# Side-chain changes in a nanobody against a polyhydroxyalkanoic acid system protein

The site on this polyhydroxyalkanoic acid system protein from Hydrocarboniphaga mixes charged side chains with exposed hydrophobic ones, largely on helices. A binder must cover the nonpolar surface without burying the neighbouring charges unpaired.

Target sequence: MADIEVTRAHGKSVEEARKIAERLVAQLSEEFDFKHRWEGDTLKFERSGVHGQLAITPRDLQISAKLGLLLKPLKGRIEKEIQVTLDQQLA

Starting nanobody: QVQLVESGGGLVQAGGSLRLSCAASGFISSVWRMEWYRQAPGKEREGVAWISGRGHGTRYADSVKGRFTISRDNAKNTVYLQMNSLKPEDTAVYYCNVFSLDAASGAGEYWGQGTQVTVSA

Co-folded model of the target and the binder:
């Protein structure tokens, strides 16, 4: 089970949602040094202590992440950062 | 242990300028987000400026946009706030804030002690 799970309706085409996913991960890389790669329709993103993915469906963006032991106490704050970033990119 | 030290505050006349510094120590990695907040007497602390970990993204509160500039020097682990065209309503204690995911140096949120900025009419 992932430590963080966020689902957000996007109201866009899948192609537009993919562009939003790219911008979201670009922002995370700029702020926190994440790397990313596409695996089919899933965008994998990671850094030391955080391993996550963003799956795109026709209706929503599905984000999940696992946290390393030393970052688990920050689960709530990290989830908040993801939600804020999604709000900014879907606005 | 992570420590943040603000400096550069003082008394200045309206229309003047100040440059604040926030020096960070105890970090192993220099890629982390930094923000400036301020708190005026009797008011809640409010965000003023934000800079991304790599330094390419910035955001400003509407009240300071066009007058304040945030920048960073990652070689010195220091973030700056250049404040121009200062107004009496900018009077506040200014705080820097870091949120770090660097587990080796102690991941989490950190605040400095603050530096007083006073703008006289």
């Amino acid at each position: 089970m992932a430590d963080i799970e966020v689902t957000r309706a996007h109201g866009k085409s899948v192609e537009e949602a993919r562009k939003i996913a790219e911008r979201l991960v670009a922002q995370l890389s700029e702020e926190f040094d994440f790397k990313h790669r596409w695996e089919g329709d899933t965008l994998k993103f990671e850094r030391s202590g955080v391993h996550g993915q963003l799956a795109i469906t026709p209706r929503d963006l599905q984000i999940s992440a696992k946290l390393g032991l030393l970052l688990k106490p920050l689960k709530g704050r990290i989830e908040k950062e993801i939600q804020v970033t999604l709000d900014q990119q879907l606005a | 242990q992570v420590q943040l030290v603000e400096s550069g505050g003082g008394l200045v006349q309206a229309g003047g300028s100040l440059r604040l510094s926030c020096a960070a120590s105890g970090f192993i990695s220099s890629v982390w987000r930094m923000e400036w907040y301020r708190q005026a007497p009797g008011k809640e602390r409010e965000g003023v400026a934000w800079i991304s970990g790599r330094g390419h993204g910035t955001r400003y509160a509407d009240s300071v946009k066009g007058r304040f500039t945030i920048s960073r020097d990652n070689a010195k682990n220091t973030v700056y706030l250049q404040m121009n065209s200062l107004k009496p309503e900018d009077t506040a204690v200014y705080y820097c804030n870091v949120f770090s995911l660097d587990a080796a140096s102690g991941a989490g949120e950190y605040w400095g002690q603050g530096t007083q900025v006073t703008v006289s009419a």

Numbering is sequential along each chain, with no antibody scheme applied. All structures are computed, and each outcome comes from comparing predicted interfaces, not from measurement.

At the start, the nanobody's CDR2 loop hydrogen-bonds to target E30, while CDR3 lies across target F32, R47, L70, R77, I78 and E81. In CDR1, binder R33 forms a salt bridge with target E81 but sits near the like charge of target R77.

## 1. S52→T, F99→G, G108→L and E109→R

With these changes, the binder may well bind far less avidly than the starting design. No reliable pose emerges, so the explanation rests on the old contacts. Glycine removes the CDR3 ring that packs against target F32, R77 and E81, and arginine puts a positive charge where binder E109 paired with target R77. Either could outweigh the other changes.

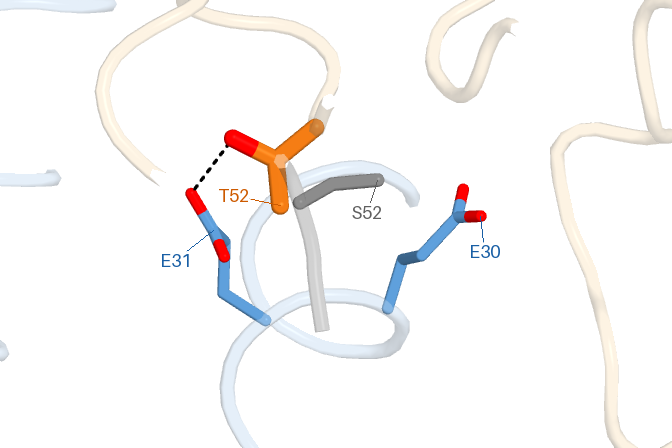
S52→T beside target E30 and E31, with the old side chain gray, the new one orange and target residues blue. Throughout, dashed lines are the polar contacts of just the one model drawn; the text goes by what most predictions agree on, which may be fewer bonds.

## 2. S100→P and S105→E

After this CDR3 pair, predicted affinity is much lower, with no dependable pose. Binder S100 only grazes target L74 and S105 has no lasting contact, so contacts do not explain the loss. Proline might distort the backbone between binder F99 and L101.

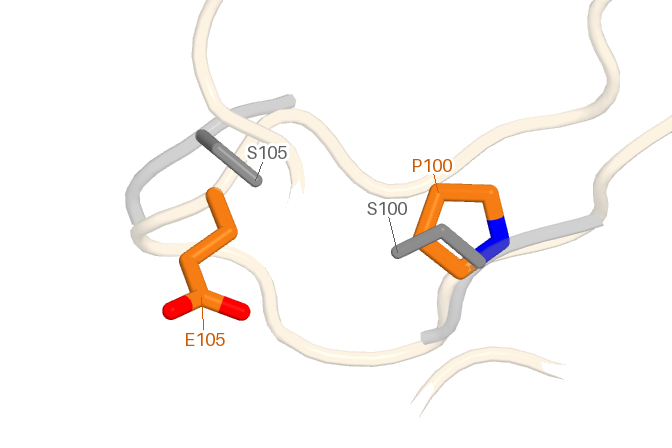
S100→P and S105→E, with no target residue close enough to draw.

## 3. F99→Y and L101→F

This candidate probably binds far more loosely than the starting design, and the model cannot place it confidently. Binder L101 normally rests against target F32, R47 and I78, with a backbone hydrogen bond to R47. A rigid ring may fit that space poorly, while tyrosine adds a hydroxyl that needs a partner.

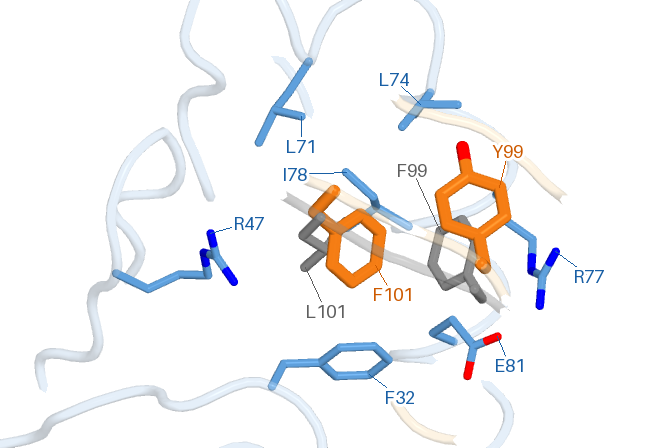
L101→F and F99→Y overlaid on the earlier pose, near target F32, R47, R77 and I78.

## 4. R54→H and A103→M

For these changes, the model expects binding to hold about level. In CDR2, histidine still packs on target E30 but gives up arginine's salt bridge to target D33 and hydrogen bonds to target S29 and E30. Binder G53 also loses its bond to E30. In CDR3, methionine reaches beyond target L70 to S48, G49 and L71. Gains may offset losses, or neither may matter much. The starting design stays.

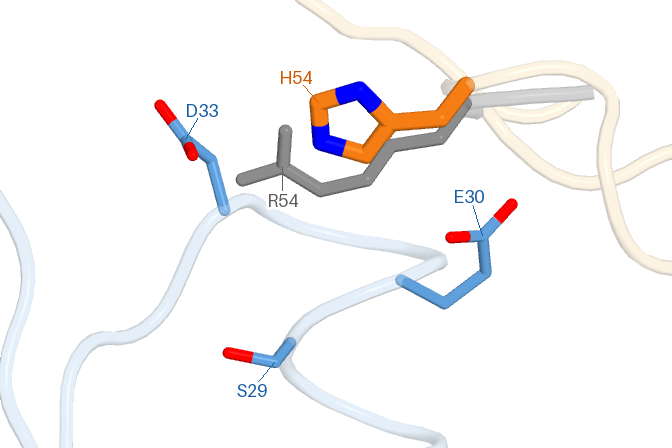
R54→H beside target S29, E30 and D33.

## 5. G53→K and F99→Y

With this pair, the binder may well bind much more weakly, and its pose is uncertain. Binder G53 bonds to target E30 through the backbone, an arrangement lysine could disturb. Tyrosine again makes the ring beside target F32 more polar, but the two effects cannot be separated.

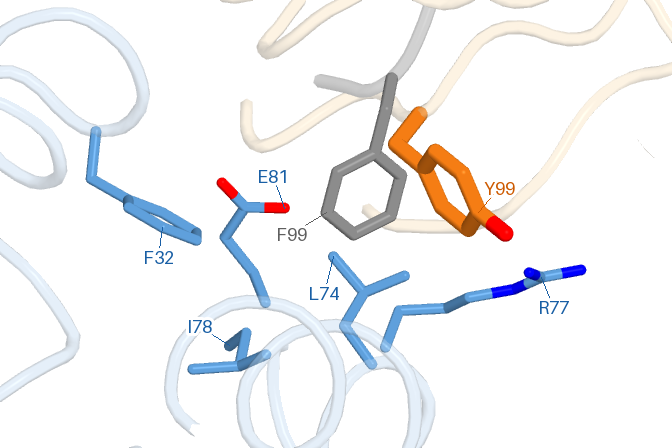
F99→Y among target F32, L74, R77, I78 and E81.

## 6. W50→K, S52→T, S100→N and A103→P

After these four changes, predicted affinity is higher. Binder W50 simply packed on target E31; lysine keeps that contact and forms salt bridges with E31 and E81, a plausible gain on an acidic patch. Binder T52 trades serine's hydrogen bond to target E30 for packing on both E30 and E31. Binder N100 still grazes target L74, and P103 still rests on target L70.

Elsewhere, binder R59, F99 and E109 gain packing on target Q27, I78 and R77, respectively, while binder G53 and R54 lose hydrogen bonds to the target backbone. No single change can be credited. All four carry forward as the best design so far.

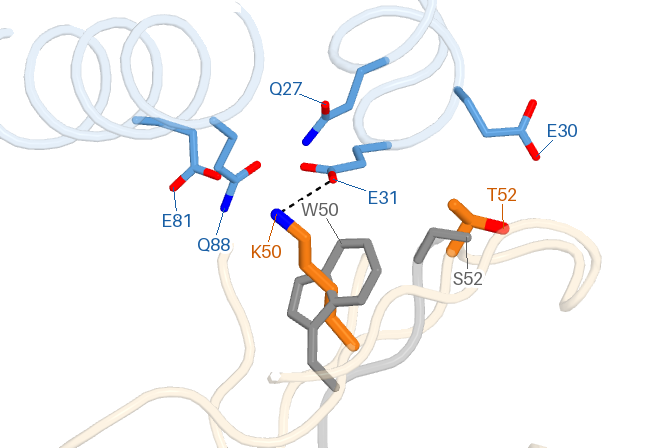
S52→T and W50→K near target Q27, E30, E31, E81 and Q88.

## 7. T52→S, L101→F, D102→S and E109→K

This candidate is probably far looser than the best design so far, and has no credible pose. Lysine would face target R77 with a like charge in place of a salt bridge, and phenylalanine may crowd the leucine's site. Binder S52 drops the methyl group near target E30 and E31, while D102 had only brushed target R47.

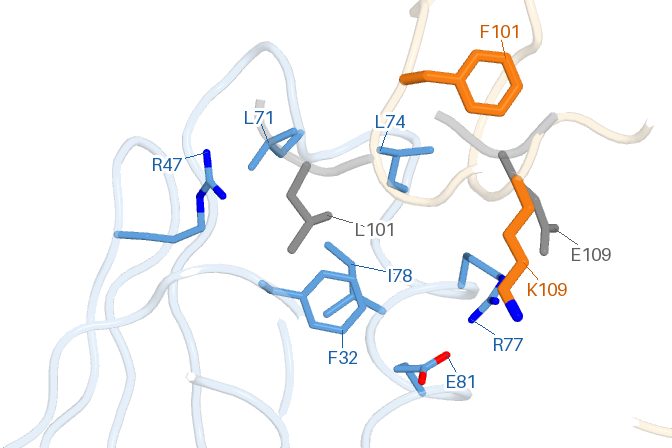
L101→F and E109→K overlaid on the earlier pose, near target F32, R47, R77 and I78.

## 8. K50→Q, T52→R, L101→D and P103→V

For this set, the model expects binding to fall steeply and finds no convincing pose. Glutamine cannot supply binder K50's salt bridges to target E31 and E81, and aspartate brings charge against hydrophobic target F32 and I78. Any benefit from arginine near target E30, or valine near target L70, is hidden.

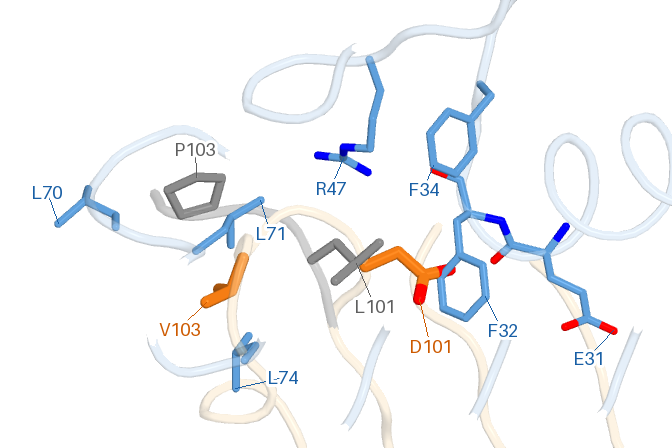
L101→D and P103→V overlaid on the earlier pose, near target F32, R47, L70 and L71.

## 9. K50→R and L101→N

With these changes, the binder may well bind far less tightly, and no pose is trustworthy. Arginine preserves the charge facing target E31 and E81, though with a different shape. Asparagine is the likelier cause: it is close to leucine in size but offers a polar amide to target F32 and I78.

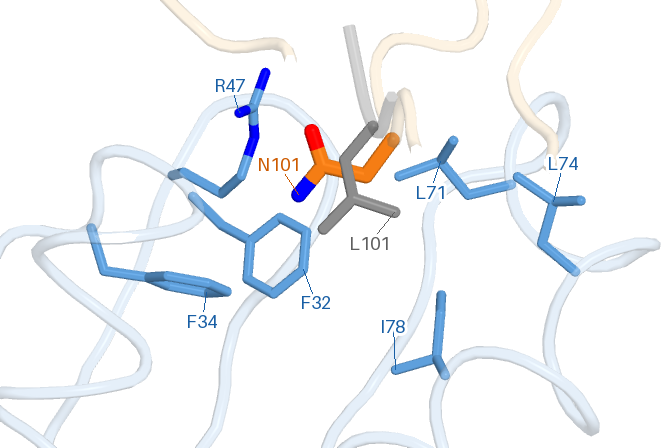
L101→N overlaid on the earlier pose, near target F32, R47 and I78.

## 10. T52→S, L101→F, D102→G and A107→F

After these changes, predicted affinity is much lower and the pose is unresolved. Binder T52→S and L101→F recur from candidate 7, this time with E109 intact, so that charge reversal is not needed for a large loss. Glycine may also loosen CDR3, and phenylalanine adds bulk where binder A107 only skimmed target L71 and L74.

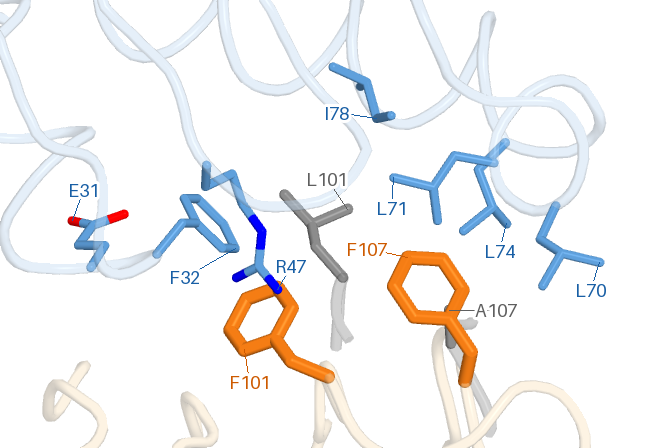
L101→F and A107→F overlaid on the earlier pose, near target F32, L71, L74 and I78.

## 11. K50→P, F99→I, L101→D and P103→F

This candidate probably binds far more weakly than the best design so far, with no reliable placement. Proline removes the charge paired with target E31 and E81 and may strain the binder's strand. Both side chains covering target F32 and I78 are replaced, as is the proline on target L70, leaving several possible causes.

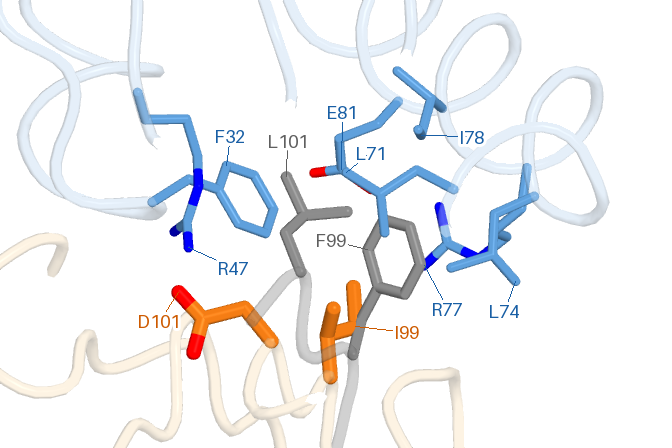
L101→D and F99→I overlaid on the earlier pose, near target F32, R47, R77 and I78.

## 12. L101→E and D102→E

For this pair, the model expects a large drop in binding and yields no firm pose. Binder D102→E keeps the charge at a marginal contact, so suspicion falls on L101→E. Although glutamate could in principle pair with target R47, burying it against target F32 and I78 is likely costly.

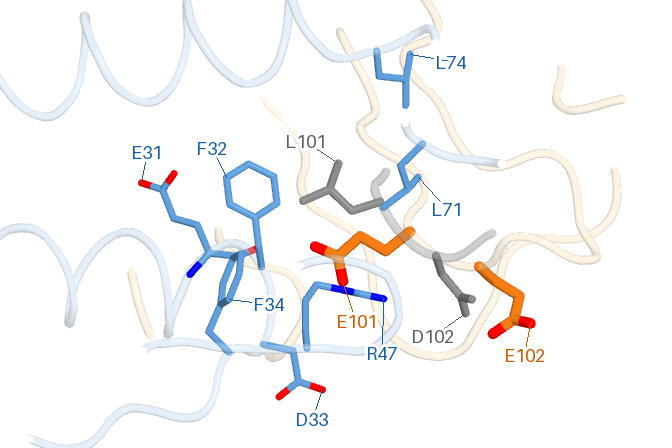
L101→E and D102→E overlaid on the earlier pose, near target E31, F32, D33 and R47.

## 13. F99→Y and L101→V

With these changes, the binder may well bind far less avidly, although a pose is obtained. Binder Y99 hydrogen-bonds to target E31 and packs on R77, but leaves target F32 and I78. Binder V101 touches target F32 and L74 and bonds to R47 through its backbone, yet also misses I78. Binder R33 switches its salt bridge from target E81 to D33. The new polar contacts apparently do not repay the lost packing.

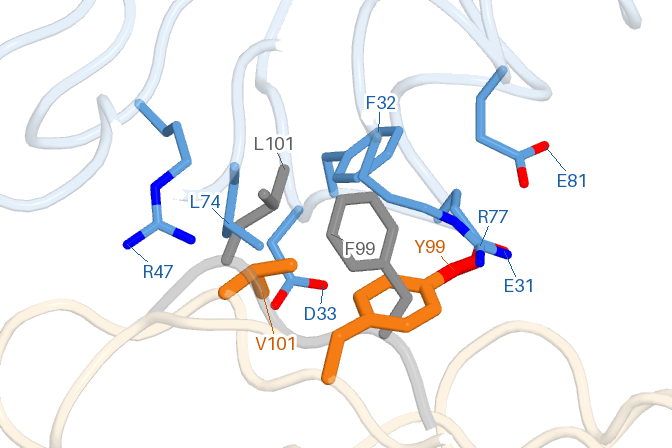
L101→V and F99→Y near target E31, F32, R47, L74 and R77.

## 14. F99→V and P103→Y

After this pair, predicted affinity is far lower. Binder V99 retains only target R77, losing F32 and I78, and binder L101 also slips off I78. Tyrosine extends position 103 from target L70 to G49 and L71, but this wider reach does not seem to compensate for a poorly filled centre.

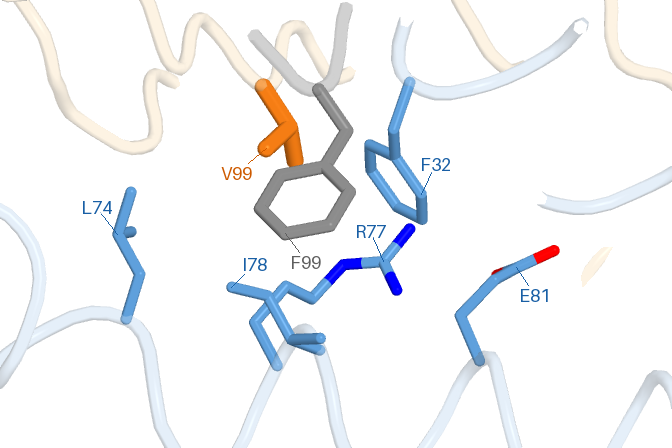
F99→V among target F32, L74, R77, I78 and E81.

## 15. F99→W, L101→M, G108→V and E109→T

This candidate is probably much looser than the best design so far, and its pose shifts. Binder W99 and M101 both keep target F32 but exchange I78 for L74. Binder T109 cannot form the salt bridge to target R77, V108 makes no lasting contact, and binder R33 loses its bridge to target E81. Hydrophobicity alone appears insufficient, although the lost charge pairs may share the blame.

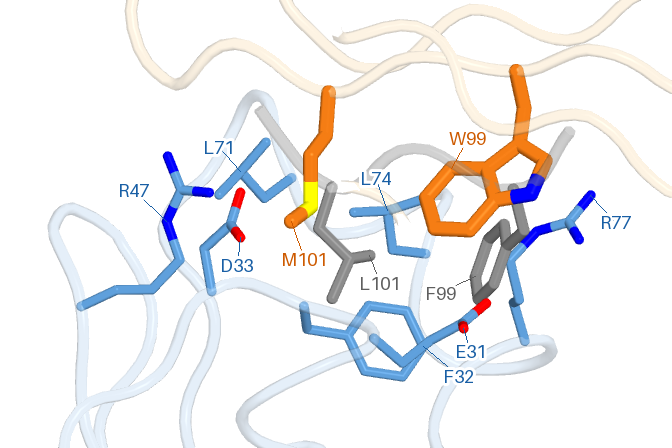
L101→M and F99→W near target F32, R47, L74 and R77.

## 16. G53→Y and A107→P

For these changes, the model expects binding to rise. Binder P107 packs on target L71, which alanine barely reached, and binder P103 gains target S48. Proline may both add nonpolar contact and stiffen CDR3. Position 53 has no steady target contact before or after, so its role is unexplained. The gain comes despite binder K50 losing its bridge to target E81 and R59 its packing on target Q27. Both changes carry forward.

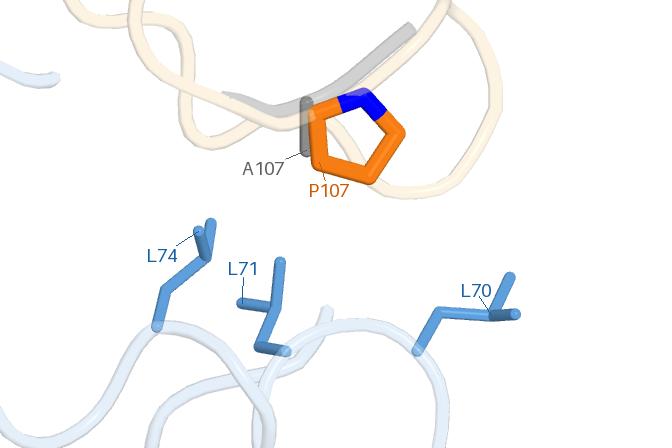
A107→P beside target L70, L71 and L74.

## 17. L101→V and G108→D

With this pair, the binder may well bind far less avidly than the best design so far, and no confident pose is found. The shorter valine may again fail to reach target I78. Aspartate adds charge and restricts the backbone where binder G108 grazed target L74, so either change could be responsible.

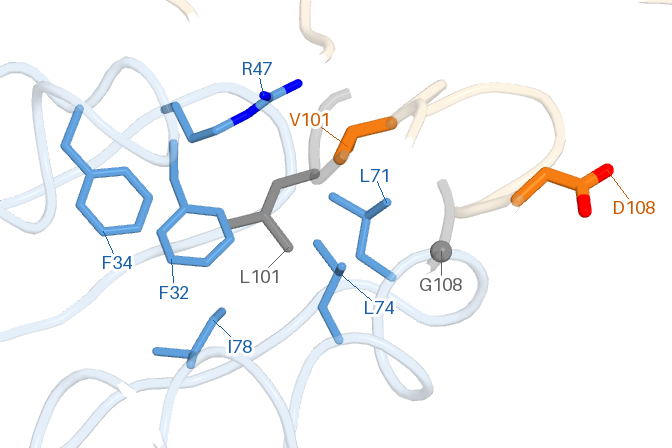
L101→V and G108→D overlaid on the earlier pose, near target F32, R47, L74 and I78.

## What the target wants from a binder

Candidate 16 is the best overall, combining W50→K, S52→T, G53→Y, S100→N, A103→P and A107→P. It has a confidently modelled interface and is predicted to bind far better than the starting design.

Final nanobody: QVQLVESGGGLVQAGGSLRLSCAASGFISSVWRMEWYRQAPGKEREGVAKITYRGHGTRYADSVKGRFTISRDNAKNTVYLQMNSLKPEDTAVYYCNVFNLDPASGPGEYWGQGTQVTVSA

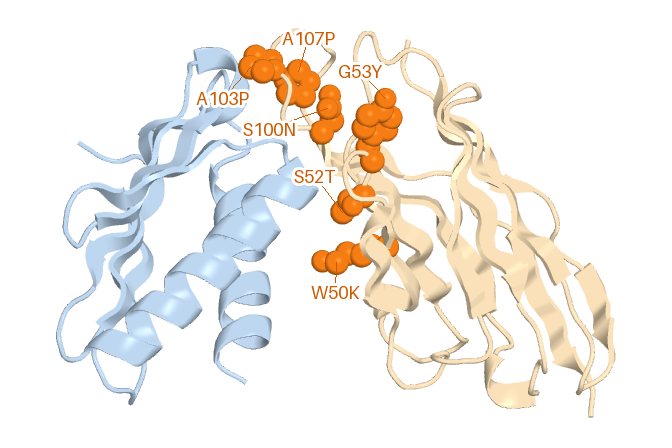
The final complex, with the target pale blue, the binder pale orange and side chains that differ from the start as orange spheres.

The predictions favor a closely fitted hydrophobic centre, with binder F99 and L101 covering target F32 and I78 and packing against R77 and R47, respectively. Every candidate that replaces either fares far worse, though none does so in isolation. Beside them, compact prolines at binder 103 and 107 suit target L70 and L71.

Around this centre, the predictions favor complementary charges: binder K50 against target E31, binder R33 against E31 and E81, and binder E109 against R77. Small, polar binder T52 packs on target E30 and E31 and, in the final model, hydrogen-bonds to E30.

They argue against polar, smaller or bulkier replacements at binder 99 and 101, against removing or reversing the charge at 109, and against gaining peripheral contacts at the expense of packing on target I78.